The starting design is a nanobody that lies across the strands of human intraflagellar transport protein 27 homolog and reaches the neighbouring helices, mainly through CDR2 and CDR3.

Target: MVKLAAKCILAGDPAVGKTALAQIFRSDGAHFQKSYTLTTGMDLVVKTVPVPDTGDSVELFIFDSAGKELFSEMLDKLWESPNVLCLVYDVTNEESFNNCSKWLEKARSQAPGISLPGVLVGNKTDLAGRRAVDSAEARAWALGQGLECFETSVKEMENFEAPFHCLAKQFHQLYREKVEVFRALA

Starting design: EVQLVESGGGLVQPGGSLTLSCAASGFTFSRADMAWYRQAPGKKRELVAYILSKGYPIYMKSVKGRFTISRDNAKNSVYLQMNSLRAEDTAVYYCAAIDTYGGLIYWGQGTLVTVSS

Modelled complex:
């Protein structure tokens, strides 16, 4: 039984609902109880995620950029050495989806030369009548970037767990692969 | 072998102050994030304060302004200065090392802090 630790970058344009997504995940859909705040205003959400059928778990340390600019020097320091990425856009806001490439580039610059597993999350599916981003287009883009793809509604409390469970599973797989390489070299 | 040894716990009156220390060994301290967690009787272990390897602190809202986390990479140590203590701060406090390079959490044995009249 192993408990892992993963630093998760939570990235995306303002107002896509990324902070609310992390908070509802922390509470399992219940009342929001606590917010960990950096001296500089970045929220930290911490939650243990079990990895099914392994007896192992991952403690996710979710660092939300909450109001920080994409090219902020402070963001570079706070996002150093990430393990996984949660990239969020608003399905009703095409620009937030188009900006995902810039957020992805920024996140990857913090992990040069190593794999950064991640997910793409299209939030606000409860506003279906105002959808501006085609689900198939987002999935195709995510596939091309090596990202798993999800749609969520924080307002309707729909599918908010799946992206983070996927990140925990991906990180656990990298750990297992590292252990297998070490044993093979023995 | 990774070791985290907490010290500085004890009995203190409401409004008082206490400094917790954690001495670390067995890993590259300067690359790790460090944290203090606490566990009150009947409650889950919870994060209290987190300090990035580069020294940026994060606090639980109920302790912000009263607690200060700091680190000294030359001494491989992390500290928690606790001021204006309240009864609800009573808990066992645990030092934790978050080694994102190795993907593991390491824990100390804990130190008891009791705040009562």
């Amino acid at each position: 039984m192993v408990k892992l630790a993963a630093k998760c970058i939570l990235a995306g344009d303002p107002a896509v609902g990324k902070t609310a997504l992390a908070q509802i995940f922390r509470s399992d859909g219940a009342h929001f109880q606590k917010s960990y705040t950096l001296t500089t205003g970045m929220d930290l959400v911490v939650k243990t995620v079990p990895v099914p059928d392994t007896g192992d778990s991952v403690e996710l340390f979710i660092f939300d950029s909450a109001g920080k600019e994409l090219f902020s020097e402070m963001l570079d320091k706070l996002w150093e050495s990430p393990n996984v990425l949660c990239l969020v856009y608003d399905v009703t806001n095409e620009e937030s989806f188009n900006n995902c490439s810039k957020w992805l580039e920024k996140a990857r610059s913090q992990a040069p030369g190593i794999s950064l597993p991640g997910v793409l999350v299209g939030n606000k599916t409860d506003l279906a009548g105002r959808r501006a981003v085609d689900s198939a287009e987002a999935r195709a883009w995510a596939l091309g970037q090596g990202l798993e793809c999800f749609e969520t509604s924080v307002k309707e409390m729909e599918n908010f767990e799946a992206p983070f469970h996927c990140l925990a599973k991906q990180f656990h797989q990298l750990y297992r692969e590292k252990v297998e390489v070490f044993r093979a070299l023995a | 072998e990774v070791q985290l040894v907490e010290s500085g716990g004890g009995l203190v009156q409401p409004g008082g102050s206490l400094t917790l220390s954690c001495a670390a060994s067995g890993f590259t301290f300067s690359r790790a994030d460090m944290a203090w967690y606490r566990q009150a009787p009947g409650k889950k272990r919870e994060l209290v304060a987190y300090i990035l390897s580069k020294g940026y602190p994060i606090y639980m809202k109920s302790v912000k302004g009263r607690f200060t986390i700091s680190r000294d990479n030359a001494k491989n140590s992390v500290y928690l200065q606790m001021n204006s203590l309240r009864a609800e701060d009573t808990a066992v406090y645990y030092c934790a090392a978050i080694d994102t390079y190795g993907g593991l959490i390491y824990w100390g044995q804990g130190t008891l802090v009791t705040v009562s009249s």

Numbering is sequential along each chain, with no antibody scheme. In CDR2, Tyr50, Leu52 and Ile58 cover a hydrophobic patch that includes target Leu44, Phe61 and Phe63. CDR3 hydrogen-bonds through its backbone to target Ala5, Asn83 and Lys178. All structures and changes in binding here come from computation, not experiment.

## Candidate 1

Q: Binder Arg31, in CDR1, has no lasting contact with the target. Would dropping p.Arg31Asp from the panel mean missing a better binder?

A: No, predicted binding is about the same, and the starting design remains the current lead. Aspartate finds no partner either, which probably explains why reversing the charge matters so little.

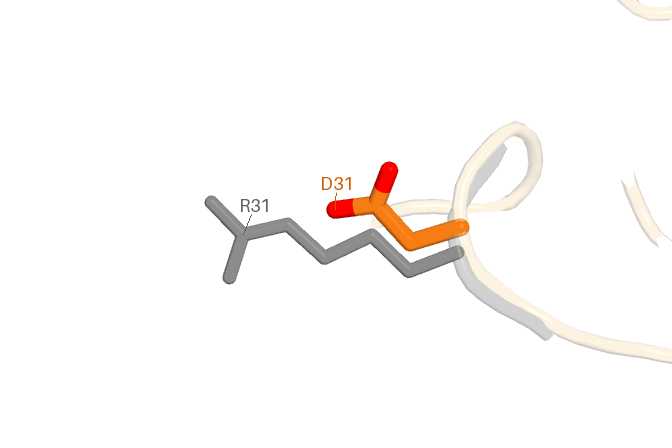
The site of p.Arg31Asp, with the old side chain gray and the new one orange; target residues, blue in other close-ups, are too distant to appear. Dashes in these pictures mark polar contacts in a single prediction; the text goes by what most predictions agree on, which may be fewer bonds.

## Candidate 2

Q: Binder Ile105, in CDR3, rests on target Ala5, Glu59 and Phe61. Comment on whether p.Ile105Met favours or disfavours binding.

A: It favours predicted binding and joins the current lead. Methionine keeps target Glu59 and Phe61 but leaves Ala5. Its flexible, unbranched chain may fit these strands more comfortably.

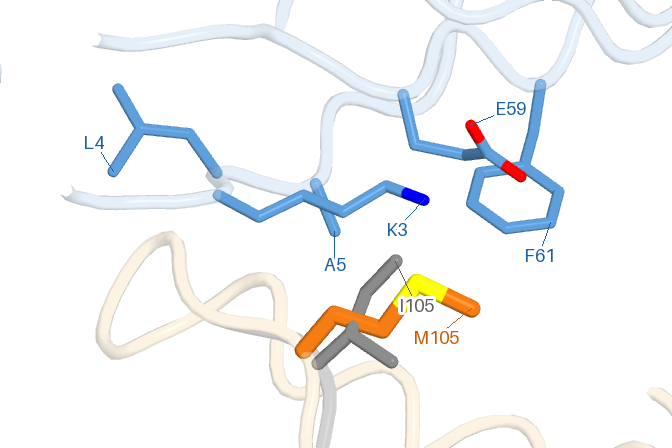
Mutation p.Ile105Met beside target Ala5, Glu59 and Phe61.

## Candidate 3

Q: Binder Gly103, in CDR3, shares a backbone hydrogen bond with target Ala5. With p.Gly103Ile, is binding tightened or loosened?

A: Greatly loosened, by the prediction, so glycine stays. Isoleucine reaches target Phe171 and Tyr175, but the backbone bond disappears. Glycine probably allows a close approach that is worth more than the added hydrophobic contact.

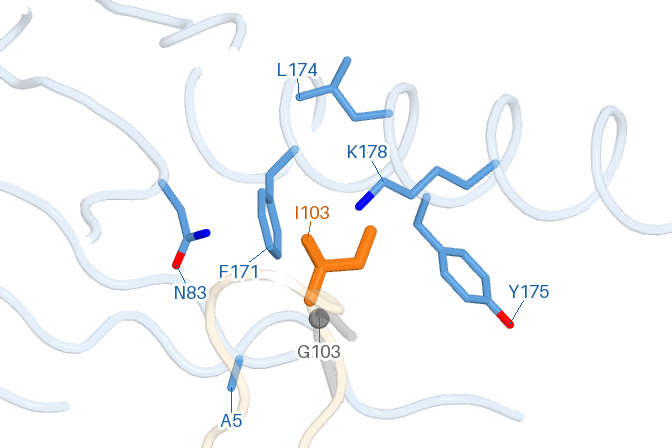
Mutation p.Gly103Ile with target Ala5, Phe171 and Tyr175.

## Candidate 4

Q: Binder Tyr56, in CDR2, lies against target Thr40, Lys77 and Leu78. If I skip p.Tyr56Arg, do I miss a better binder?

A: No, skip it; computed binding declines. Arginine meets target Met42 and Met74, but brings its positive charge near Lys77, so repulsion is a plausible cause.

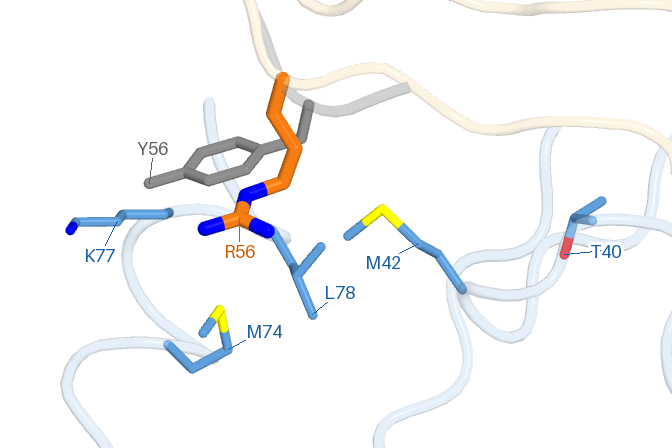
Mutation p.Tyr56Arg among target Met42, Met74, Lys77 and Leu78.

## Candidate 5

Q: Binder Tyr59, in CDR2, only grazes target Thr37 and Thr39. Does p.Tyr59Ser favour or disfavour binding?

A: It disfavours binding in the model and is set aside. Serine brushes target Leu38 and Thr39, while binder Asp33 and Thr100 lose contact with target Lys7. The local contacts explain little, though the ring may support the nanobody's own shape.

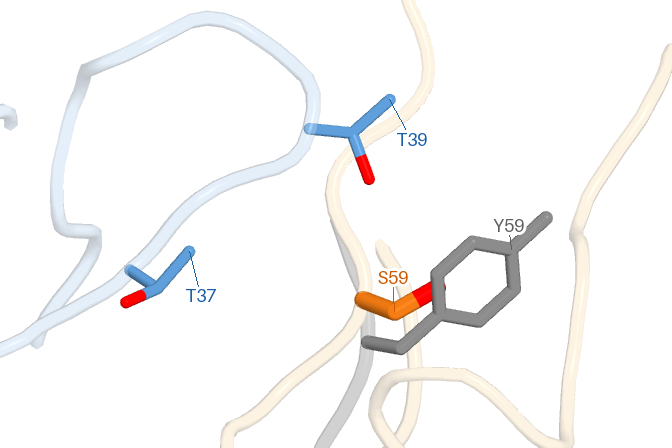
Mutation p.Tyr59Ser near target Thr37 and Thr39.

## Candidate 6

Q: Binder Met105 touches target Glu59 and Phe61. Does p.Met105Glu tighten or loosen binding?

A: Seemingly neither, as modelled, so methionine stays. Glutamate gives up that packing and sits near the like charge of target Glu59. New contacts elsewhere, including binder Leu47 against target Leu38, may compensate.

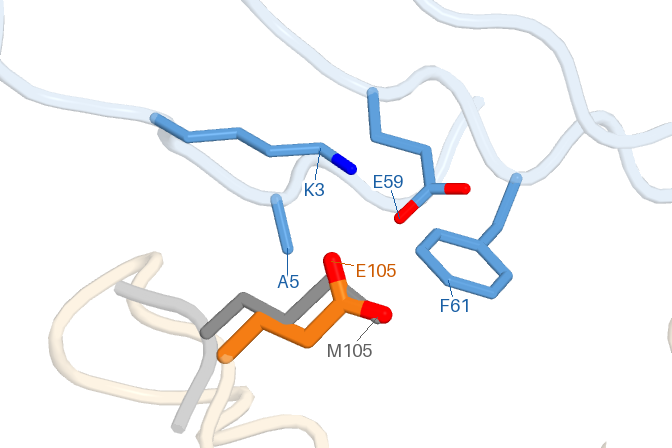
Mutation p.Met105Glu beside target Glu59 and Phe61.

## Candidate 7

Q: Binder Asp33, in CDR1, forms a salt bridge with target Lys7. Would leaving out p.Asp33Trp cost me a better binder?

A: No, leave it out; predicted binding falls sharply. No reliable arrangement of the complex emerges. Tryptophan cannot form the salt bridge, and its large ring may crowd the interface.

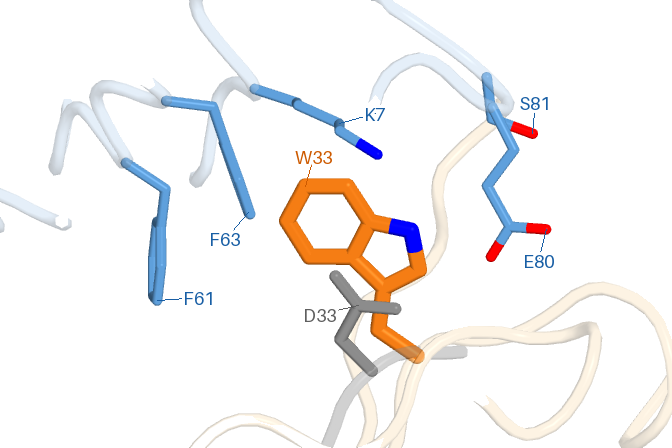
Mutation p.Asp33Trp with target Lys7, Phe61 and Phe63.

## Candidate 8

Q: Binder Met105 still sits against target Glu59 and Phe61. Say whether p.Met105Leu favours or disfavours binding.

A: It is predicted to do neither, and the current lead stands. Leucine contacts target Lys3, Ala5 and Glu59, and pairs its backbone with that of Lys3. The position apparently accepts more than one way of packing.

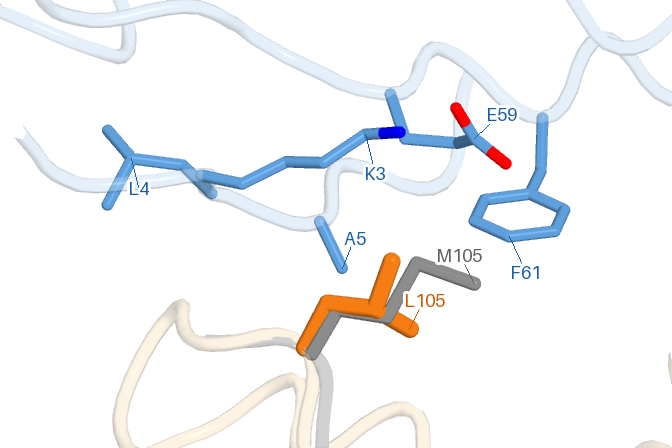
Mutation p.Met105Leu alongside target Lys3, Ala5 and Glu59.

## Candidate 9

Q: Binder Pro57, in CDR2, leans on target Thr39 and hydrogen-bonds to it through the backbone. With p.Pro57Leu, is binding tighter or looser?

A: Slightly tighter in the prediction, and the mutation is carried forward. Leucine has no persistent contact here, and binder Asp33 loses its salt bridge, but CDR3 gains packing against target Lys3, Leu4 and Ala5. Removing proline's rigid ring may let the binder settle differently.

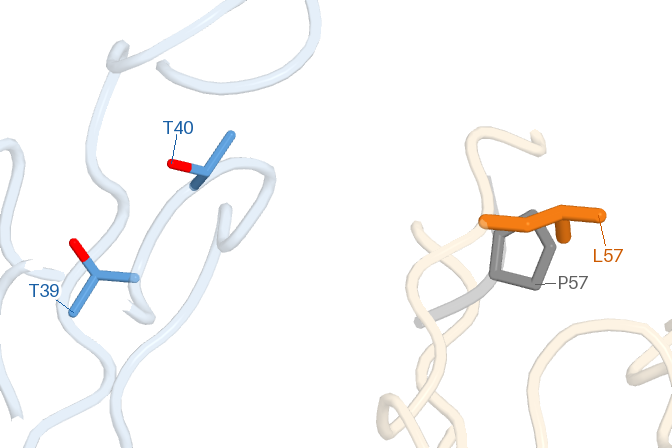
Mutation p.Pro57Leu near target Thr39 and Thr40.

## Candidate 10

Q: The backbone of binder Tyr101, in CDR3, hydrogen-bonds to target Lys178. Suppose I drop p.Tyr101Ile: is a better binder lost?

A: No, drop it; binding is expected to be far weaker. The nanobody cannot be placed with confidence, so contacts offer no explanation. Isoleucine branches right beside the backbone and may distort the loop.

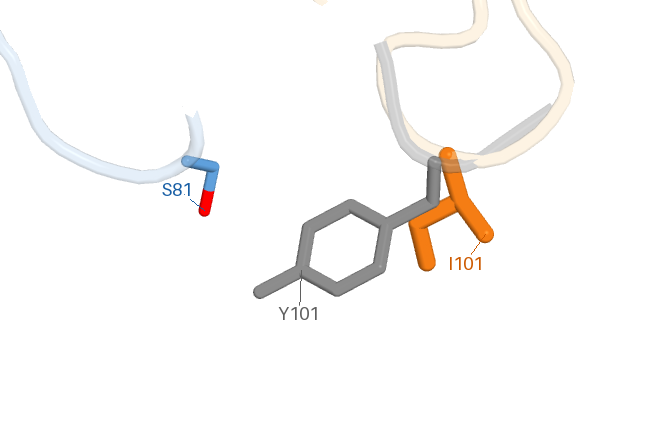
Mutation p.Tyr101Ile next to target Ser81.

## Candidate 11

Q: Binder Thr100, in CDR3, touches target Lys7 and makes a backbone hydrogen bond to Asn83. Comment on whether p.Thr100Ser helps or hinders binding.

A: It strongly hinders predicted binding, so threonine is retained. The modelled complex is too uncertain to read. Serine keeps the hydroxyl and lacks only a methyl group, which suggests that this methyl supports packing or loop shape.

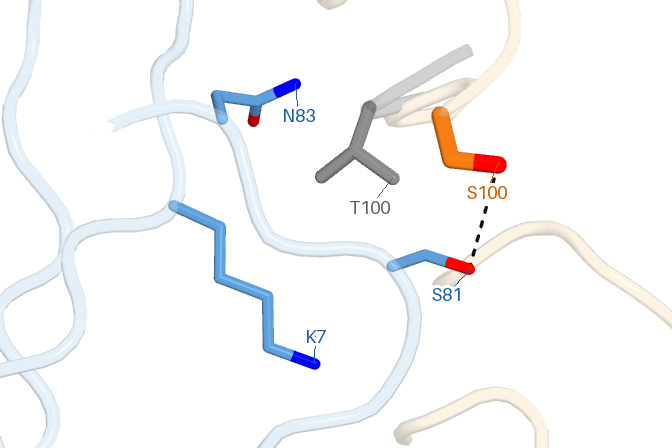
Mutation p.Thr100Ser among target Lys7, Ser81 and Asn83.

## Candidate 12

Q: Binder Tyr56 now rests on target Met74 and Leu78. Is binding tightened or loosened by p.Tyr56Val?

A: Tightened, by the look of the model, and this becomes the current lead. Valine contacts target Met74, Lys77 and Leu78, and binder Lys54 also settles against Lys77. A compact side chain may let CDR2 fit this helix more closely.

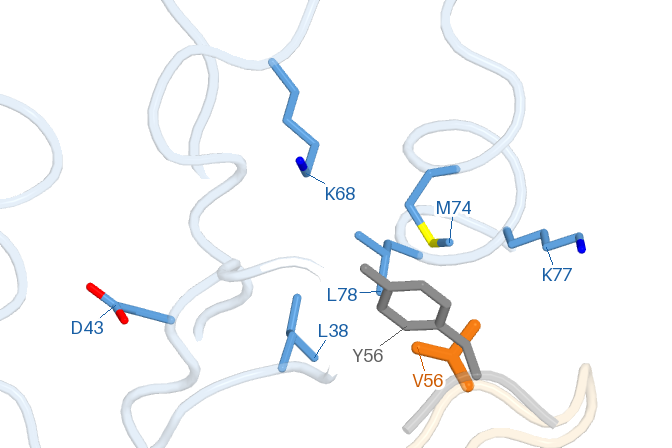
Mutation p.Tyr56Val with target Met74, Lys77 and Leu78.

## Candidate 13

Q: Binder Tyr101 now lies against target Ser81 and hydrogen-bonds to it. Would omitting p.Tyr101Asp mean overlooking a better binder?

A: No, omit it; modelled binding weakens. Aspartate trades target Ser81 for a backbone hydrogen bond to Lys178, while binder Tyr50 and Leu52 lose some hydrophobic packing. Together with the isoleucine result, this suggests that tyrosine helps seat the wider interface.

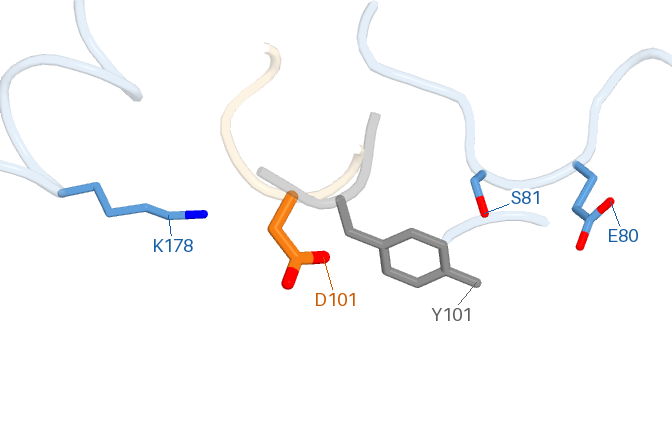
Mutation p.Tyr101Asp near target Glu80, Ser81 and Lys178.

## Candidate 14

Q: Binder Met105 now contacts target Lys3, Ala5, Glu59 and Phe61, and pairs with the Lys3 backbone. Does the reversion p.Met105Ile favour or disfavour binding?

A: It disfavours computed binding, so methionine remains. The nanobody shifts, and residue 105 loses both the backbone bond and its contact with target Glu59. Since leucine and glutamate are tolerated, isoleucine's branch at the beta carbon is the likely difficulty.

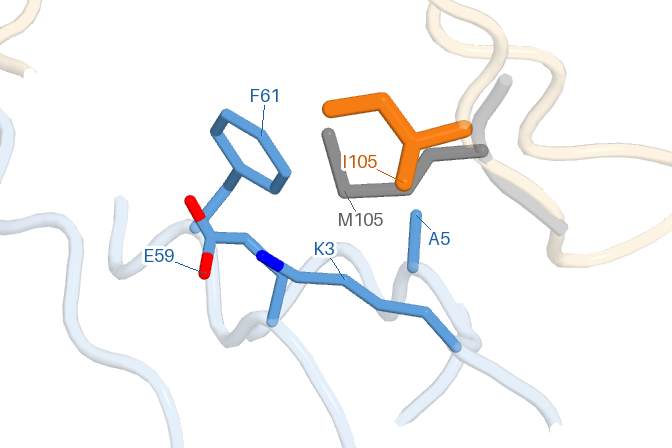
Mutation p.Met105Ile beside target Lys3, Ala5, Glu59 and Phe61.

## Candidate 15

Q: Binder Val56 nestles against target Met74, Lys77 and Leu78. With p.Val56Phe, is binding tightened or loosened?

A: Loosened, according to the prediction, and valine is kept. Phenylalanine touches the same residues, but binder Lys54 loses its packing against target Lys77 and Glu80. As with tyrosine, a bulky ring may hold the loop away.

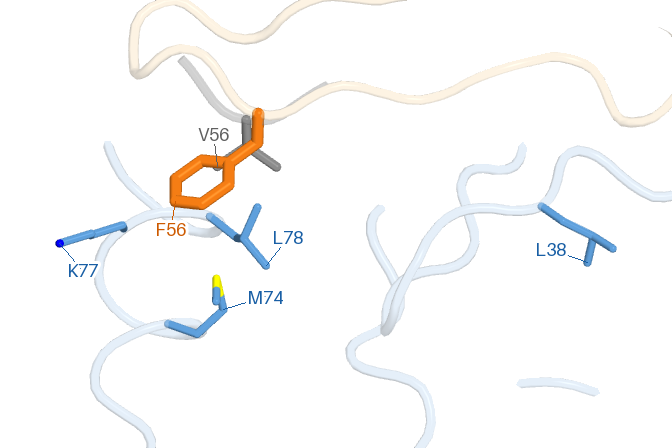
Mutation p.Val56Phe among target Leu38, Met74, Lys77 and Leu78.

## Candidate 16

Q: Binder Val56 still meets target Met74, Lys77 and Leu78. If p.Val56Glu comes off the panel, do I miss a better binder?

A: No, it is expected to bind about as well, and valine stays. Glutamate keeps the same neighbours, although binder Lys54 again loses packing. A negative charge near target Lys77 may offset that loss, consistent with arginine's poorer showing.

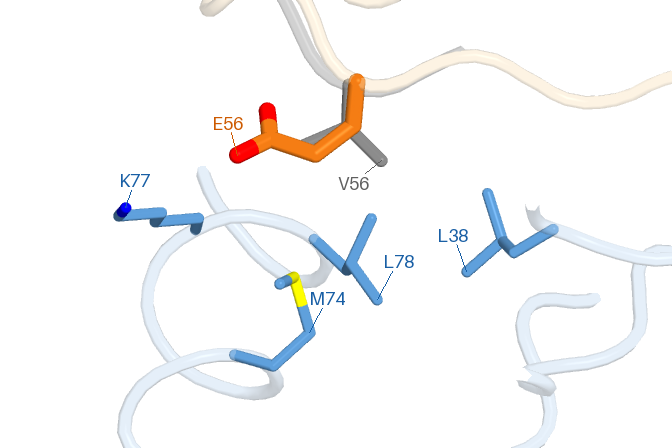
Mutation p.Val56Glu with target Met74, Lys77 and Leu78.

## Candidate 17

Q: Binder Leu57 now hydrogen-bonds through its backbone to target Thr39. Comment on whether p.Leu57Thr favours or disfavours binding.

A: It does neither in the model, so leucine remains. Threonine preserves the backbone bonding and adds a side-chain bond to target Thr39, while hydrogen bonds from CDR3 to target Ser81 vanish. What counts may be the backbone NH, which both residues have and proline lacks.

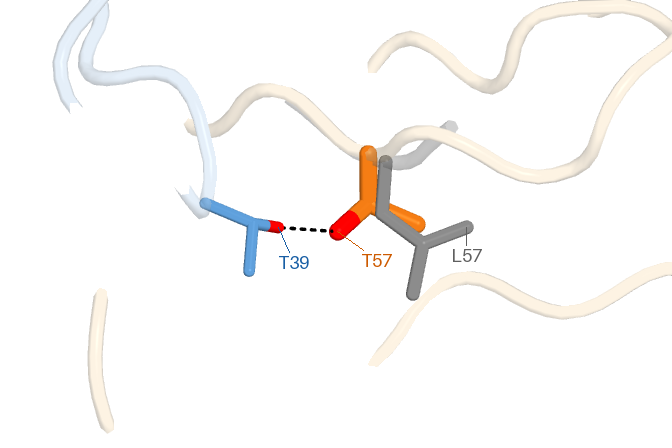
Mutation p.Leu57Thr next to target Thr39.

## Candidate 18

Q: Binder Ile98, in CDR3, presses against target Phe61. Does p.Ile98Tyr tighten or loosen binding?

A: It is predicted to loosen it greatly, and the current lead is unchanged. There is no trustworthy structure to inspect, but the larger, more polar tyrosine probably fits this hydrophobic spot poorly.

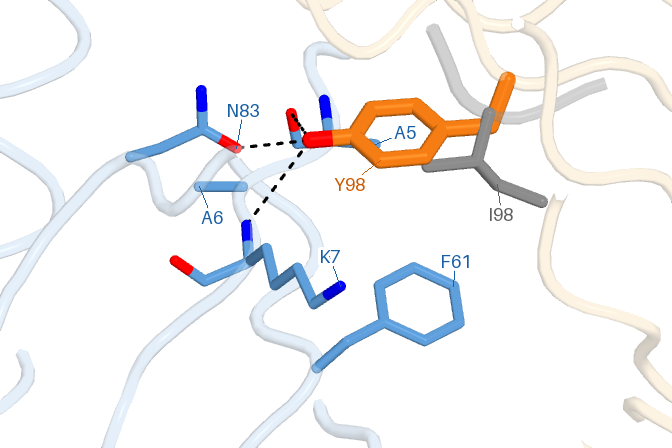
Mutation p.Ile98Tyr among target Ala5, Lys7, Phe61 and Asn83.

## The resulting design

The best design overall is candidate 12, which carries p.Tyr56Val, p.Pro57Leu and p.Ile105Met. It is predicted to bind far better than the starting design, and its interface is modelled with confidence.

Final design: EVQLVESGGGLVQPGGSLTLSCAASGFTFSRADMAWYRQAPGKKRELVAYILSKGVLIYMKSVKGRFTISRDNAKNSVYLQMNSLRAEDTAVYYCAAIDTYGGLMYWGQGTLVTVSS

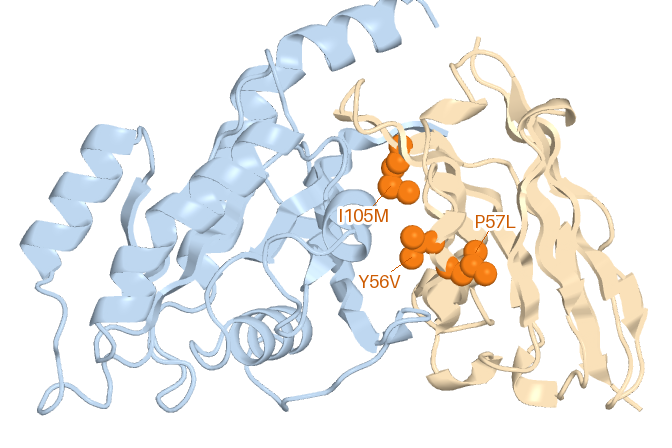
The final complex, with the target pale blue, the binder pale orange and the side chains that differ from the start as orange spheres.

For this target, the predictions favour a hydrophobic centre flanked by backbone hydrogen bonds. Binder Tyr50, Leu52, Ile58 and Ile98 cover the surface around target Leu44, Phe61, Phe63 and Leu78, although only Ile98 among them is tested by mutation. On one side, binder Leu57, Tyr59 and Lys61 pair with the backbone of target Thr39, Thr37 and Ser35. On the other, binder Gly103, Met105 and Trp107 pair with target Ala5, Lys3 and Met1.

In CDR3, the predictions favour keeping Ile98, Thr100, Tyr101 and Gly103, with a side chain unbranched at the beta carbon, such as methionine, at 105. In CDR2, they prefer compact valine, or glutamate, at 56, and slightly prefer leucine to proline at 57, where threonine serves about as well. They argue against aromatic rings or arginine at binder position 56, tryptophan at 33 and serine at 59, and against adding bulk to CDR3 at the expense of its backbone bonds.